# Mutations in a minibinder against a transcriptional regulator

The target, a transcriptional regulator: MTSPAPLPSRLIGVTDRIPPSLSLLRGPSQGAVRLPLRLAWSGLTEFDVADARQRLTLYRTLMDCGQLDDIVRYVNAALFRRDWPRIRRLTARRVVAVWERRLPELTA

The starting binder, 90 residues long: SEEDFDRILEEMAKKARGEKDVEEAKFLILDKLIEIDSEKLSESLKKHIRRVAREMKRQYSANISSMELEDAISHISEHLRLSVKQFLRQ

Computed backbone of the complex, before any changes:
Amino acid sequence: MTSPAPLPSRLIGVTDRIPPSLSLLRGPSQGAVRLPLRLAWSGLTEFDVADARQRLTLYRTLMDCGQLDDIVRYVNAALFRRDWPRIRRLTARRVVAVWERRLPELTA
Amino acid sequence: SEEDFDRILEEMAKKARGEKDVEEAKFLILDKLIEIDSEKLSESLKKHIRRVAREMKRQYSANISSMELEDAISHISEHLRLSVKQFLRQ
Repeated sequence: MTSPAPLPSRLIGVTDRIPPSLSLLRGPSQGAVRLPLRLAWSGLTEFDVADARQRLTLYRTLMDCGQLDDIVRYVNAALFRRDWPRIRRLTARRVVAVWERRLPELTA
Repeated sequence: SEEDFDRILEEMAKKARGEKDVEEAKFLILDKLIEIDSEKLSESLKKHIRRVAREMKRQYSANISSMELEDAISHISEHLRLSVKQFLRQ
């Protein structure tokens, strides 16, 4: 028996959910974003993208629970790149490593 | 009310900033909210808060542990504040 417990749910399929380039991201740079209920496990669905604290919560939720299409639809490339130093402080190291390996521009 | 919950959160945040054990401090708000029992809050709201706090602790423990204390306090407080605001609008 060499196969221990599976990876934490947050790591399963993580690389498949990461866009291959920040240039694919189509999310708004301002205004309200309303998430579908399937992503809003705590009932929190509305985020003001101009508010940095709400935006960090939004992007963290999408990284944890969103599929590739969700991330493409709701995340803004410029804001995500700008926010990444803060996002990584809010994110488990193993997840950060996977994202930075897939998207080297986050650390450029 | 929303104002009552905001005051409760601010009191818990102050206690977290005063806690000497930084790792315990990062989870203090969630641990207090899991067992929240305030006469100022309705039973349905308390039930909602307890559910959200338990779920946050269960799902985000590794994230919270990796945060600096002020980041953890701010992130947890903002999430709970917004969740309560939206719950009360139902």

The site comprised a target loop running from W41 to T45, a helical surface bearing R53, Q54 and D64, and the stretch around R89 to A92. The binder faced it with helices 3 and 4. All structures and outcomes were computed rather than measured, with each effect judged by comparing predicted interfaces. Each candidate was made from the best design so far, called the parent, and compared with it.

1. The prediction for L82A was that binding went sharply down. In the parent, L82 on helix 4 lay against target L44 and Q54, whereas the alanine variant could not be placed on the target with confidence. The leucine probably supplied nonpolar bulk that a methyl group could not replace.

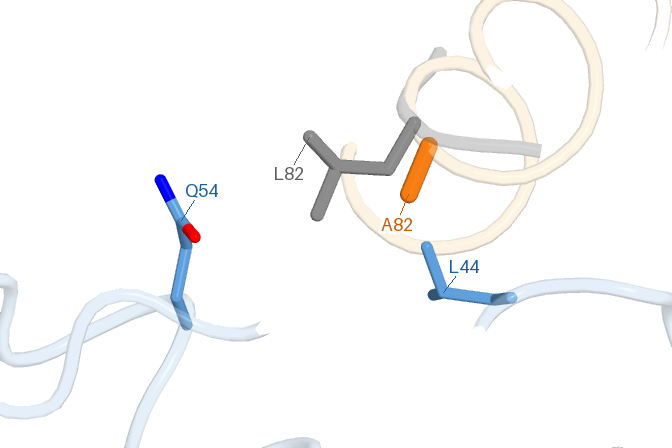
L82A laid onto the parent's pose beside target L44 and Q54, with the old side chain gray, the new one orange and target residues blue. In every panel, a dashed line is a polar contact in that particular model; the text counts only contacts that most of the models share.

2. With Q86M introduced, binding was predicted to weaken greatly. Q86, further along helix 4, had rested on target L44 and hydrogen bonded to both the backbone and side chain of T45. Methionine has similar reach but lacks the amide for those bonds, which may be why no reliable pose emerged.

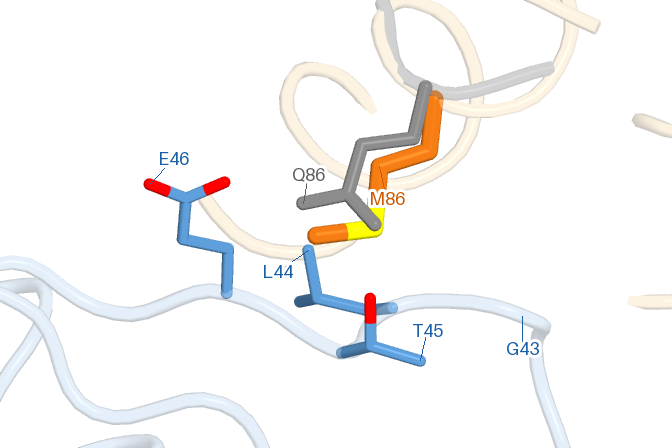
Q86M laid onto the parent's pose, with target G43, L44, T45 and E46.

3. As a result of R51V and V52E, much of the predicted affinity was lost. On helix 3, R51 had only grazed target W41 and S42, while V52 sat against S42. The variant had no dependable pose. A charge in place of a packed valine could be costly, but the two mutations' effects could not be separated.

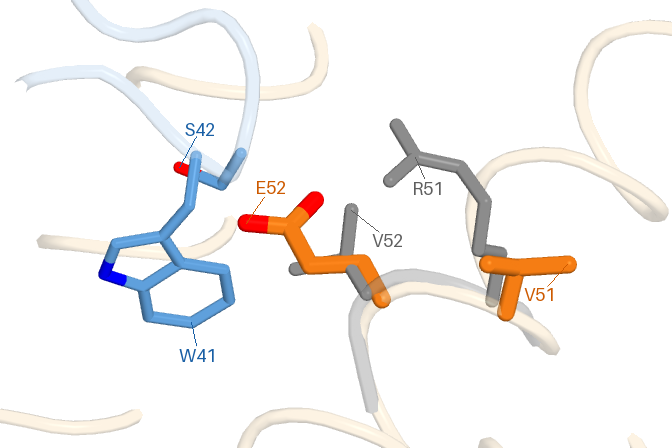
R51V and V52E laid onto the parent's pose, near target W41 and S42.

4. In the modelled complex, N63A was a strongly affinity-enhancing change. The asparagine on helix 3 had hydrogen bonded to the backbone of target A92. Alanine instead nestled against target T91, and binder H79 gained a contact with target T57. A small side chain probably allowed a closer fit without the cost of stripping water from an amide. This candidate became the parent.

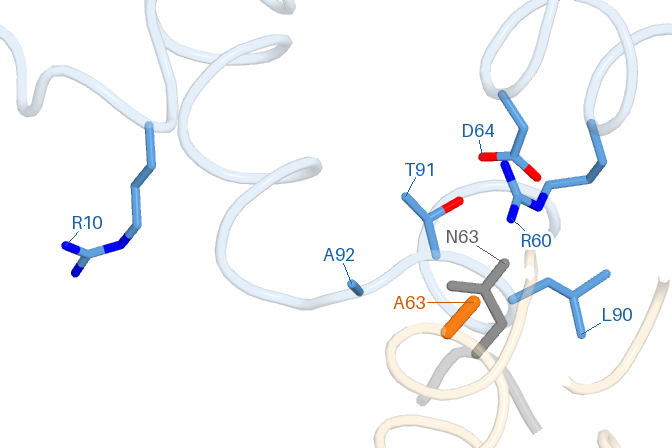
N63A among target residues including L90, T91 and A92.

5. For R51Q with S83Y, predicted binding was down. In this parent, R51 hydrogen bonded to the backbone of target W41, and S83 on helix 4 to that of target S42. Both bonds disappeared: glutamine made no lasting contact, and tyrosine only brushed target S42 and L44. Binder L82 picked up target F47, while binder H79 lost target T57. A looser hold on the loop was a plausible cause, though neither mutation could be singled out.

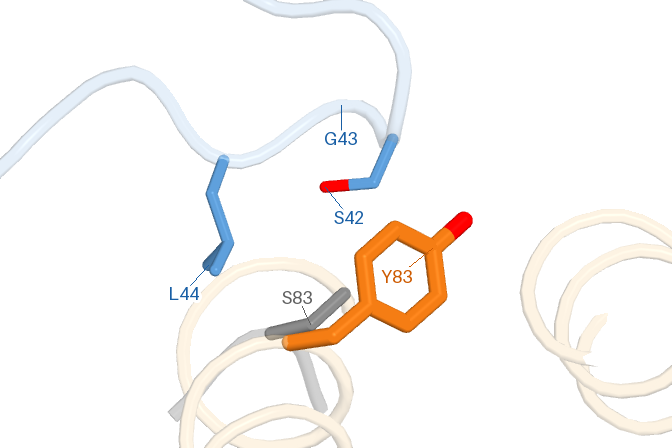
S83Y beside target S42, G43 and L44.

6. Introducing Y60F and A63W was expected to weaken binding severely. Y60 on helix 3 had lain against target W41 and D64, but phenylalanine met T57 instead. At binder position 63, tryptophan exchanged target T91 for L56 and L90. The binder shifted, so that its V52, M56 and M67 lost their packing and its E78 approached the like charge of target D51. New hydrogen bonds from binder S74 and H79 evidently did not compensate. The added bulk, the missing hydroxyl or both may have driven the shift.

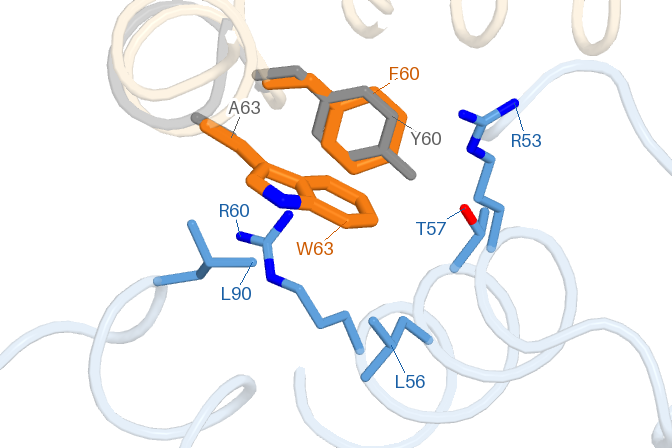
Y60F and A63W, with the parent laid onto the new pose, near target L56, T57, R60 and L90.

7. Q86T resulted in a large loss of computed affinity. Glutamine had packed against target L44 and E46 and hydrogen bonded to the backbone of T45 and E46, whereas threonine scarcely reached G43 and L44. Taken with the methionine result, this suggested that the position needed both length and a polar tip.

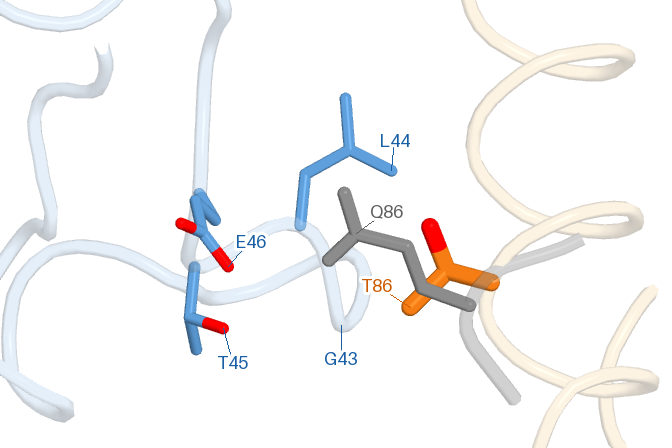
Q86T beside target G43, L44, T45 and E46.

8. The K57Y variant was modelled as affinity-reducing. Neither lysine nor tyrosine at this helix 3 position kept a steady contact with the target, so the contacts did not explain the result.

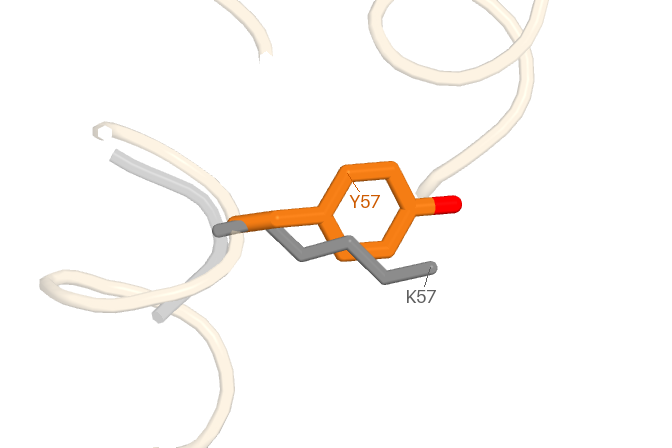
K57Y, with no target residue close enough to be drawn.

9. The call for D71Y was a steep fall in predicted binding. D71 on helix 4 had formed a salt bridge with target R89, and with tyrosine there the binder's placement became uncertain. Trading a compact, complementary charge for a large neutral ring probably undid an anchor.

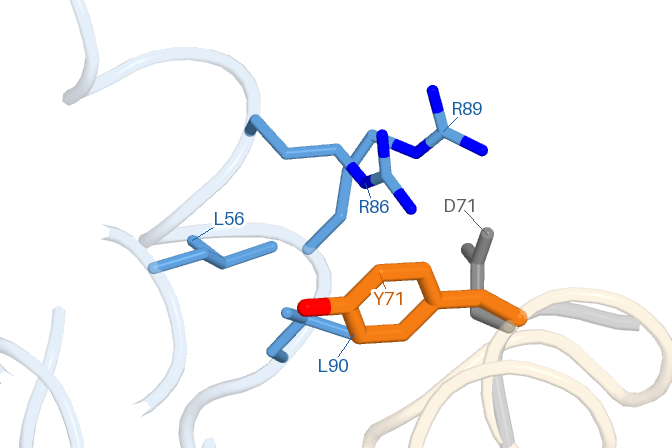
D71Y laid onto the parent's pose, with target L56, R86, R89 and L90.

10. Once R51L was introduced, modelled binding weakened greatly. Leucine's side chain cannot reproduce the arginine's hydrogen bond to the backbone of target W41, and no convincing pose was found. This single mutation pointed to R51 itself as important, probably for its long reach and hydrogen bond donors, consistent with both earlier pairs that replaced it.

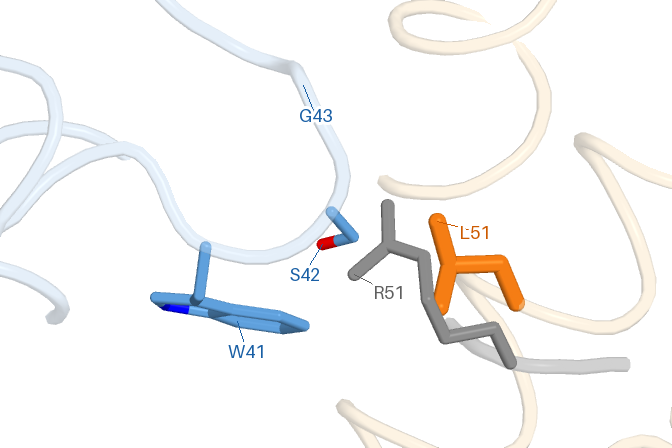
R51L near target W41, S42 and G43.

11. As a result of L82S, predicted affinity dropped steeply. The leucine that had lain against target L44 and Q54 was gone, and the complex could not be modelled reliably. Serine and alanine differ in polarity but are both small, so lost bulk was the likely common cause.

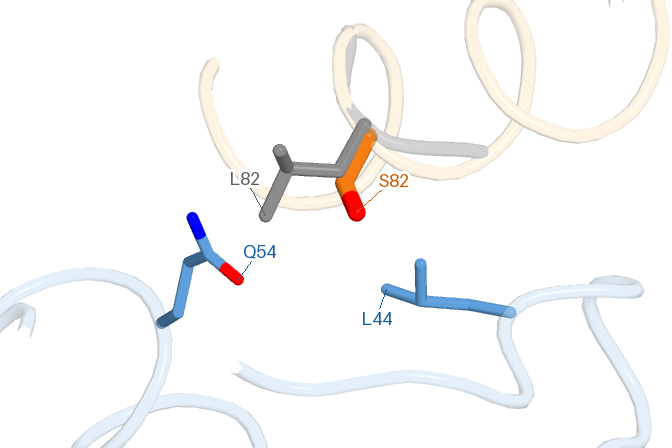
L82S laid onto the parent's pose, beside target L44 and Q54.

12. For the binder on its target, Q59R was computed to be strongly affinity-enhancing. Glutamine on helix 3 had packed only against target W41. Arginine kept that contact and also reached target D64, forming a salt bridge. Its long, positively charged side chain seemed well suited to an aromatic ring with an acid nearby. Q59R was carried forward alongside N63A.

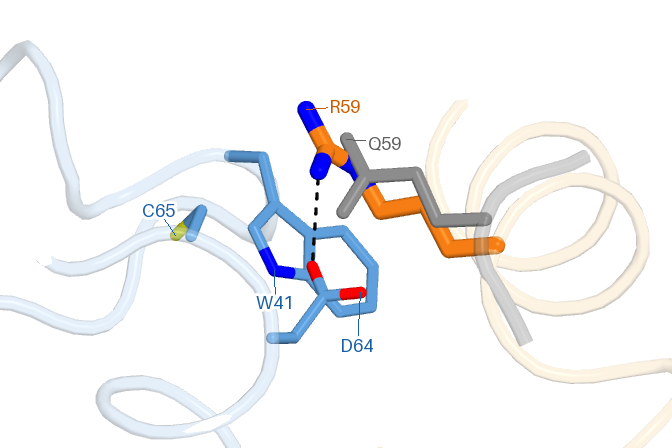
Q59R with target W41, D64 and C65.

13. For S66E, predicted binding was essentially flat. Serine at the end of helix 3 had hydrogen bonded to the backbone of target R93. Glutamate retained that bond, packed against target A92 and R93, and added a salt bridge to R93, but binder H75 lost its contact with target L90. The gains and the loss may have cancelled, and the parent was kept.

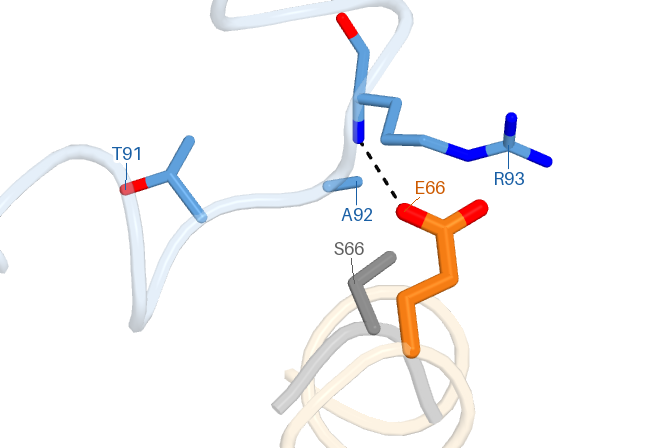
S66E beside target T91, A92 and R93.

14. With E55T and R59V introduced, binding was predicted to weaken. Threonine at position 55 on helix 3 still lay against target W41, as glutamate had. Valine, however, lost the arginine's packing on target W41 and D64 along with the salt bridge. That made position 59 the likelier cause, although the pair did not isolate it.

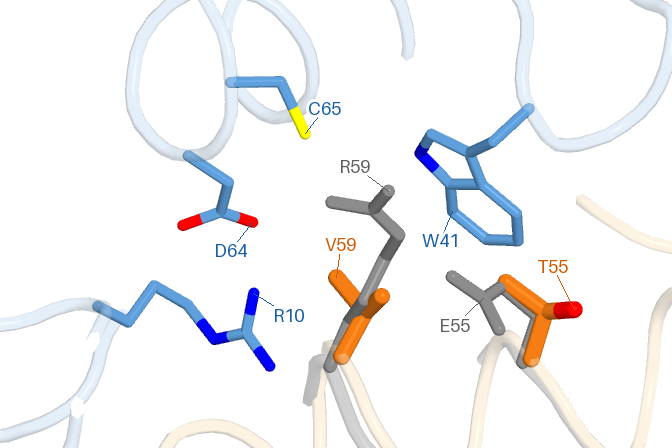
E55T and R59V with target R10, W41, D64 and C65.

15. As a result of A62E, computed affinity was neither appreciably gained nor lost. Alanine on helix 3 had only skimmed target A92, while glutamate packed against A92 and R94 and formed a salt bridge with the latter. Binder L82 also reached target T57. A salt bridge at an interface's rim may barely repay the cost of displacing water and ordering side chains. The mutation was not kept.

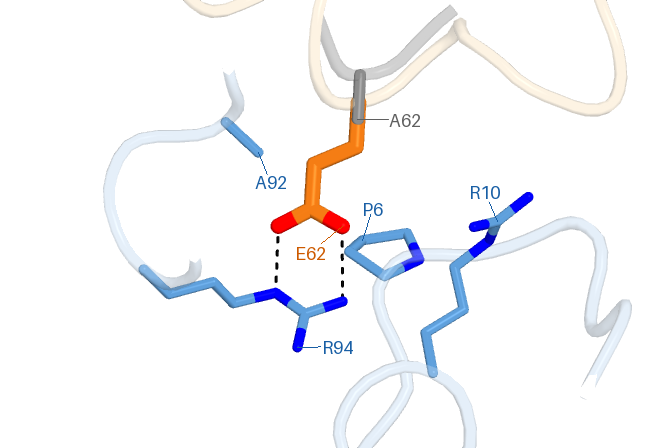
A62E with target P6, R10, A92 and R94.

16. In the predicted complex, S66E with H75F was affinity-enhancing. E66 kept the backbone hydrogen bond to target R93 and added packing against it. F75 on helix 4 lay against target R60 and L90, as histidine had. Elsewhere, binder Y60, H79 and L82 gained contacts with target R60, L44 and T57, respectively. Since S66E alone had been neutral on the same parent, the gain pointed to H75F, by itself or in concert with E66. A less polar ring probably suited the leucine and the arginine's aliphatic stem better. Both mutations passed into the new parent.

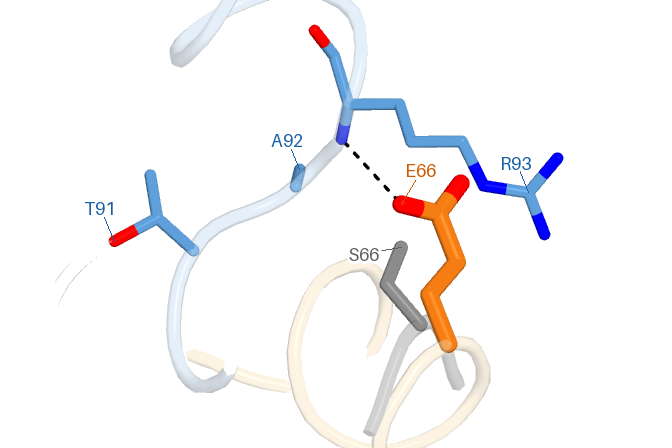
S66E near target T91, A92 and R93.

17. The prediction for E55N was that binding stayed about level. Asparagine rested on target W41 just as glutamate had, suggesting that this contact did not depend on a negative charge. The parent was unchanged.

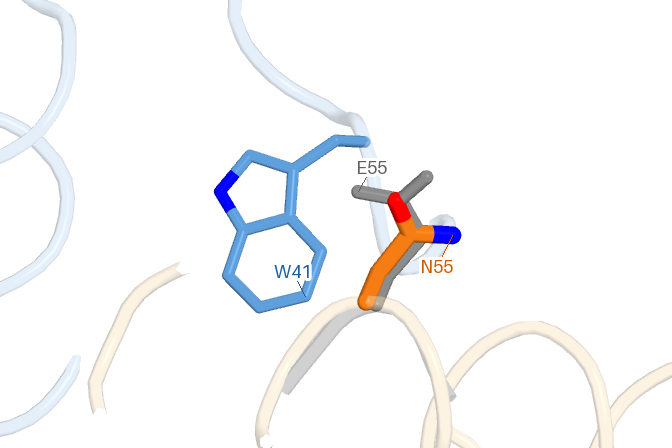
E55N beside target W41.

18. Introducing R59D and E66F was predicted to weaken binding drastically. R59 had packed against target W41 and paired with D64, while E66 had held target R93. The variant gave no trustworthy pose. An aspartate facing target D64 would replace attraction with repulsion, but the phenylalanine's share of the loss was unknown.

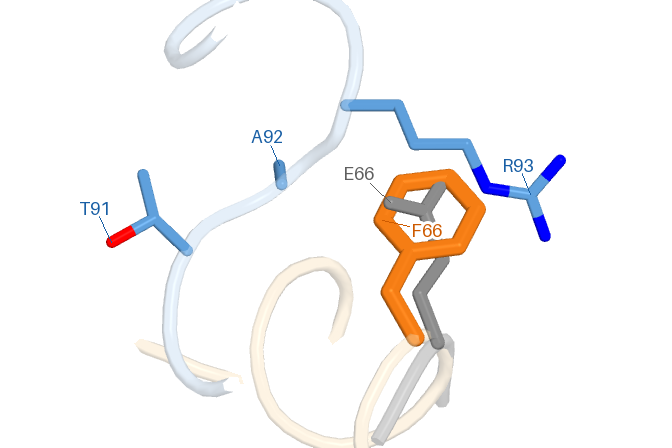
E66F laid onto the parent's pose, with target T91, A92 and R93.

The best design overall was candidate 16, which carried Q59R, N63A, S66E and H75F and was predicted to bind far better than the start.

Its sequence: SEEDFDRILEEMAKKARGEKDVEEAKFLILDKLIEIDSEKLSESLKKHIRRVAREMKRRYSAAISEMELEDAISFISEHLRLSVKQFLRQ

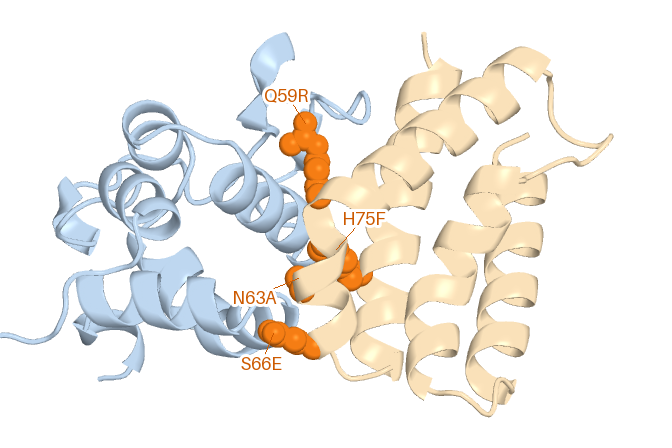
The whole final complex, with the target pale blue, the binder pale orange and the side chains that differ from the start as orange spheres.

The predictions favored a binder that held the backbone of target W41 to E46 through hydrogen bonds, using arginine at binder position 51 and glutamine at 86, with a full-sized leucine at 82 against target L44 and Q54. Binder V52, Y60 and S83 also met this loop, but were changed only in pairs, while M56 and H79 were never varied. Charge matching was favored at binder R59, opposite target D64, and at binder D71, opposite target R89. Near target L90 to A92, the preference was for a small alanine at binder position 63 and, in the presence of E66, a phenylalanine at 75.

Binder position 55 tolerated asparagine, and glutamate alone at 62 or 66 added a salt bridge without predicted benefit. The predictions argued against shrinking binder L82, replacing R51 or Q86 with side chains lacking their reach or hydrogen bonding, and putting tyrosine at 57 or 71. With less certainty, because these came in pairs, they also disfavored a bulky ring at 63 and a short or acidic side chain at 59.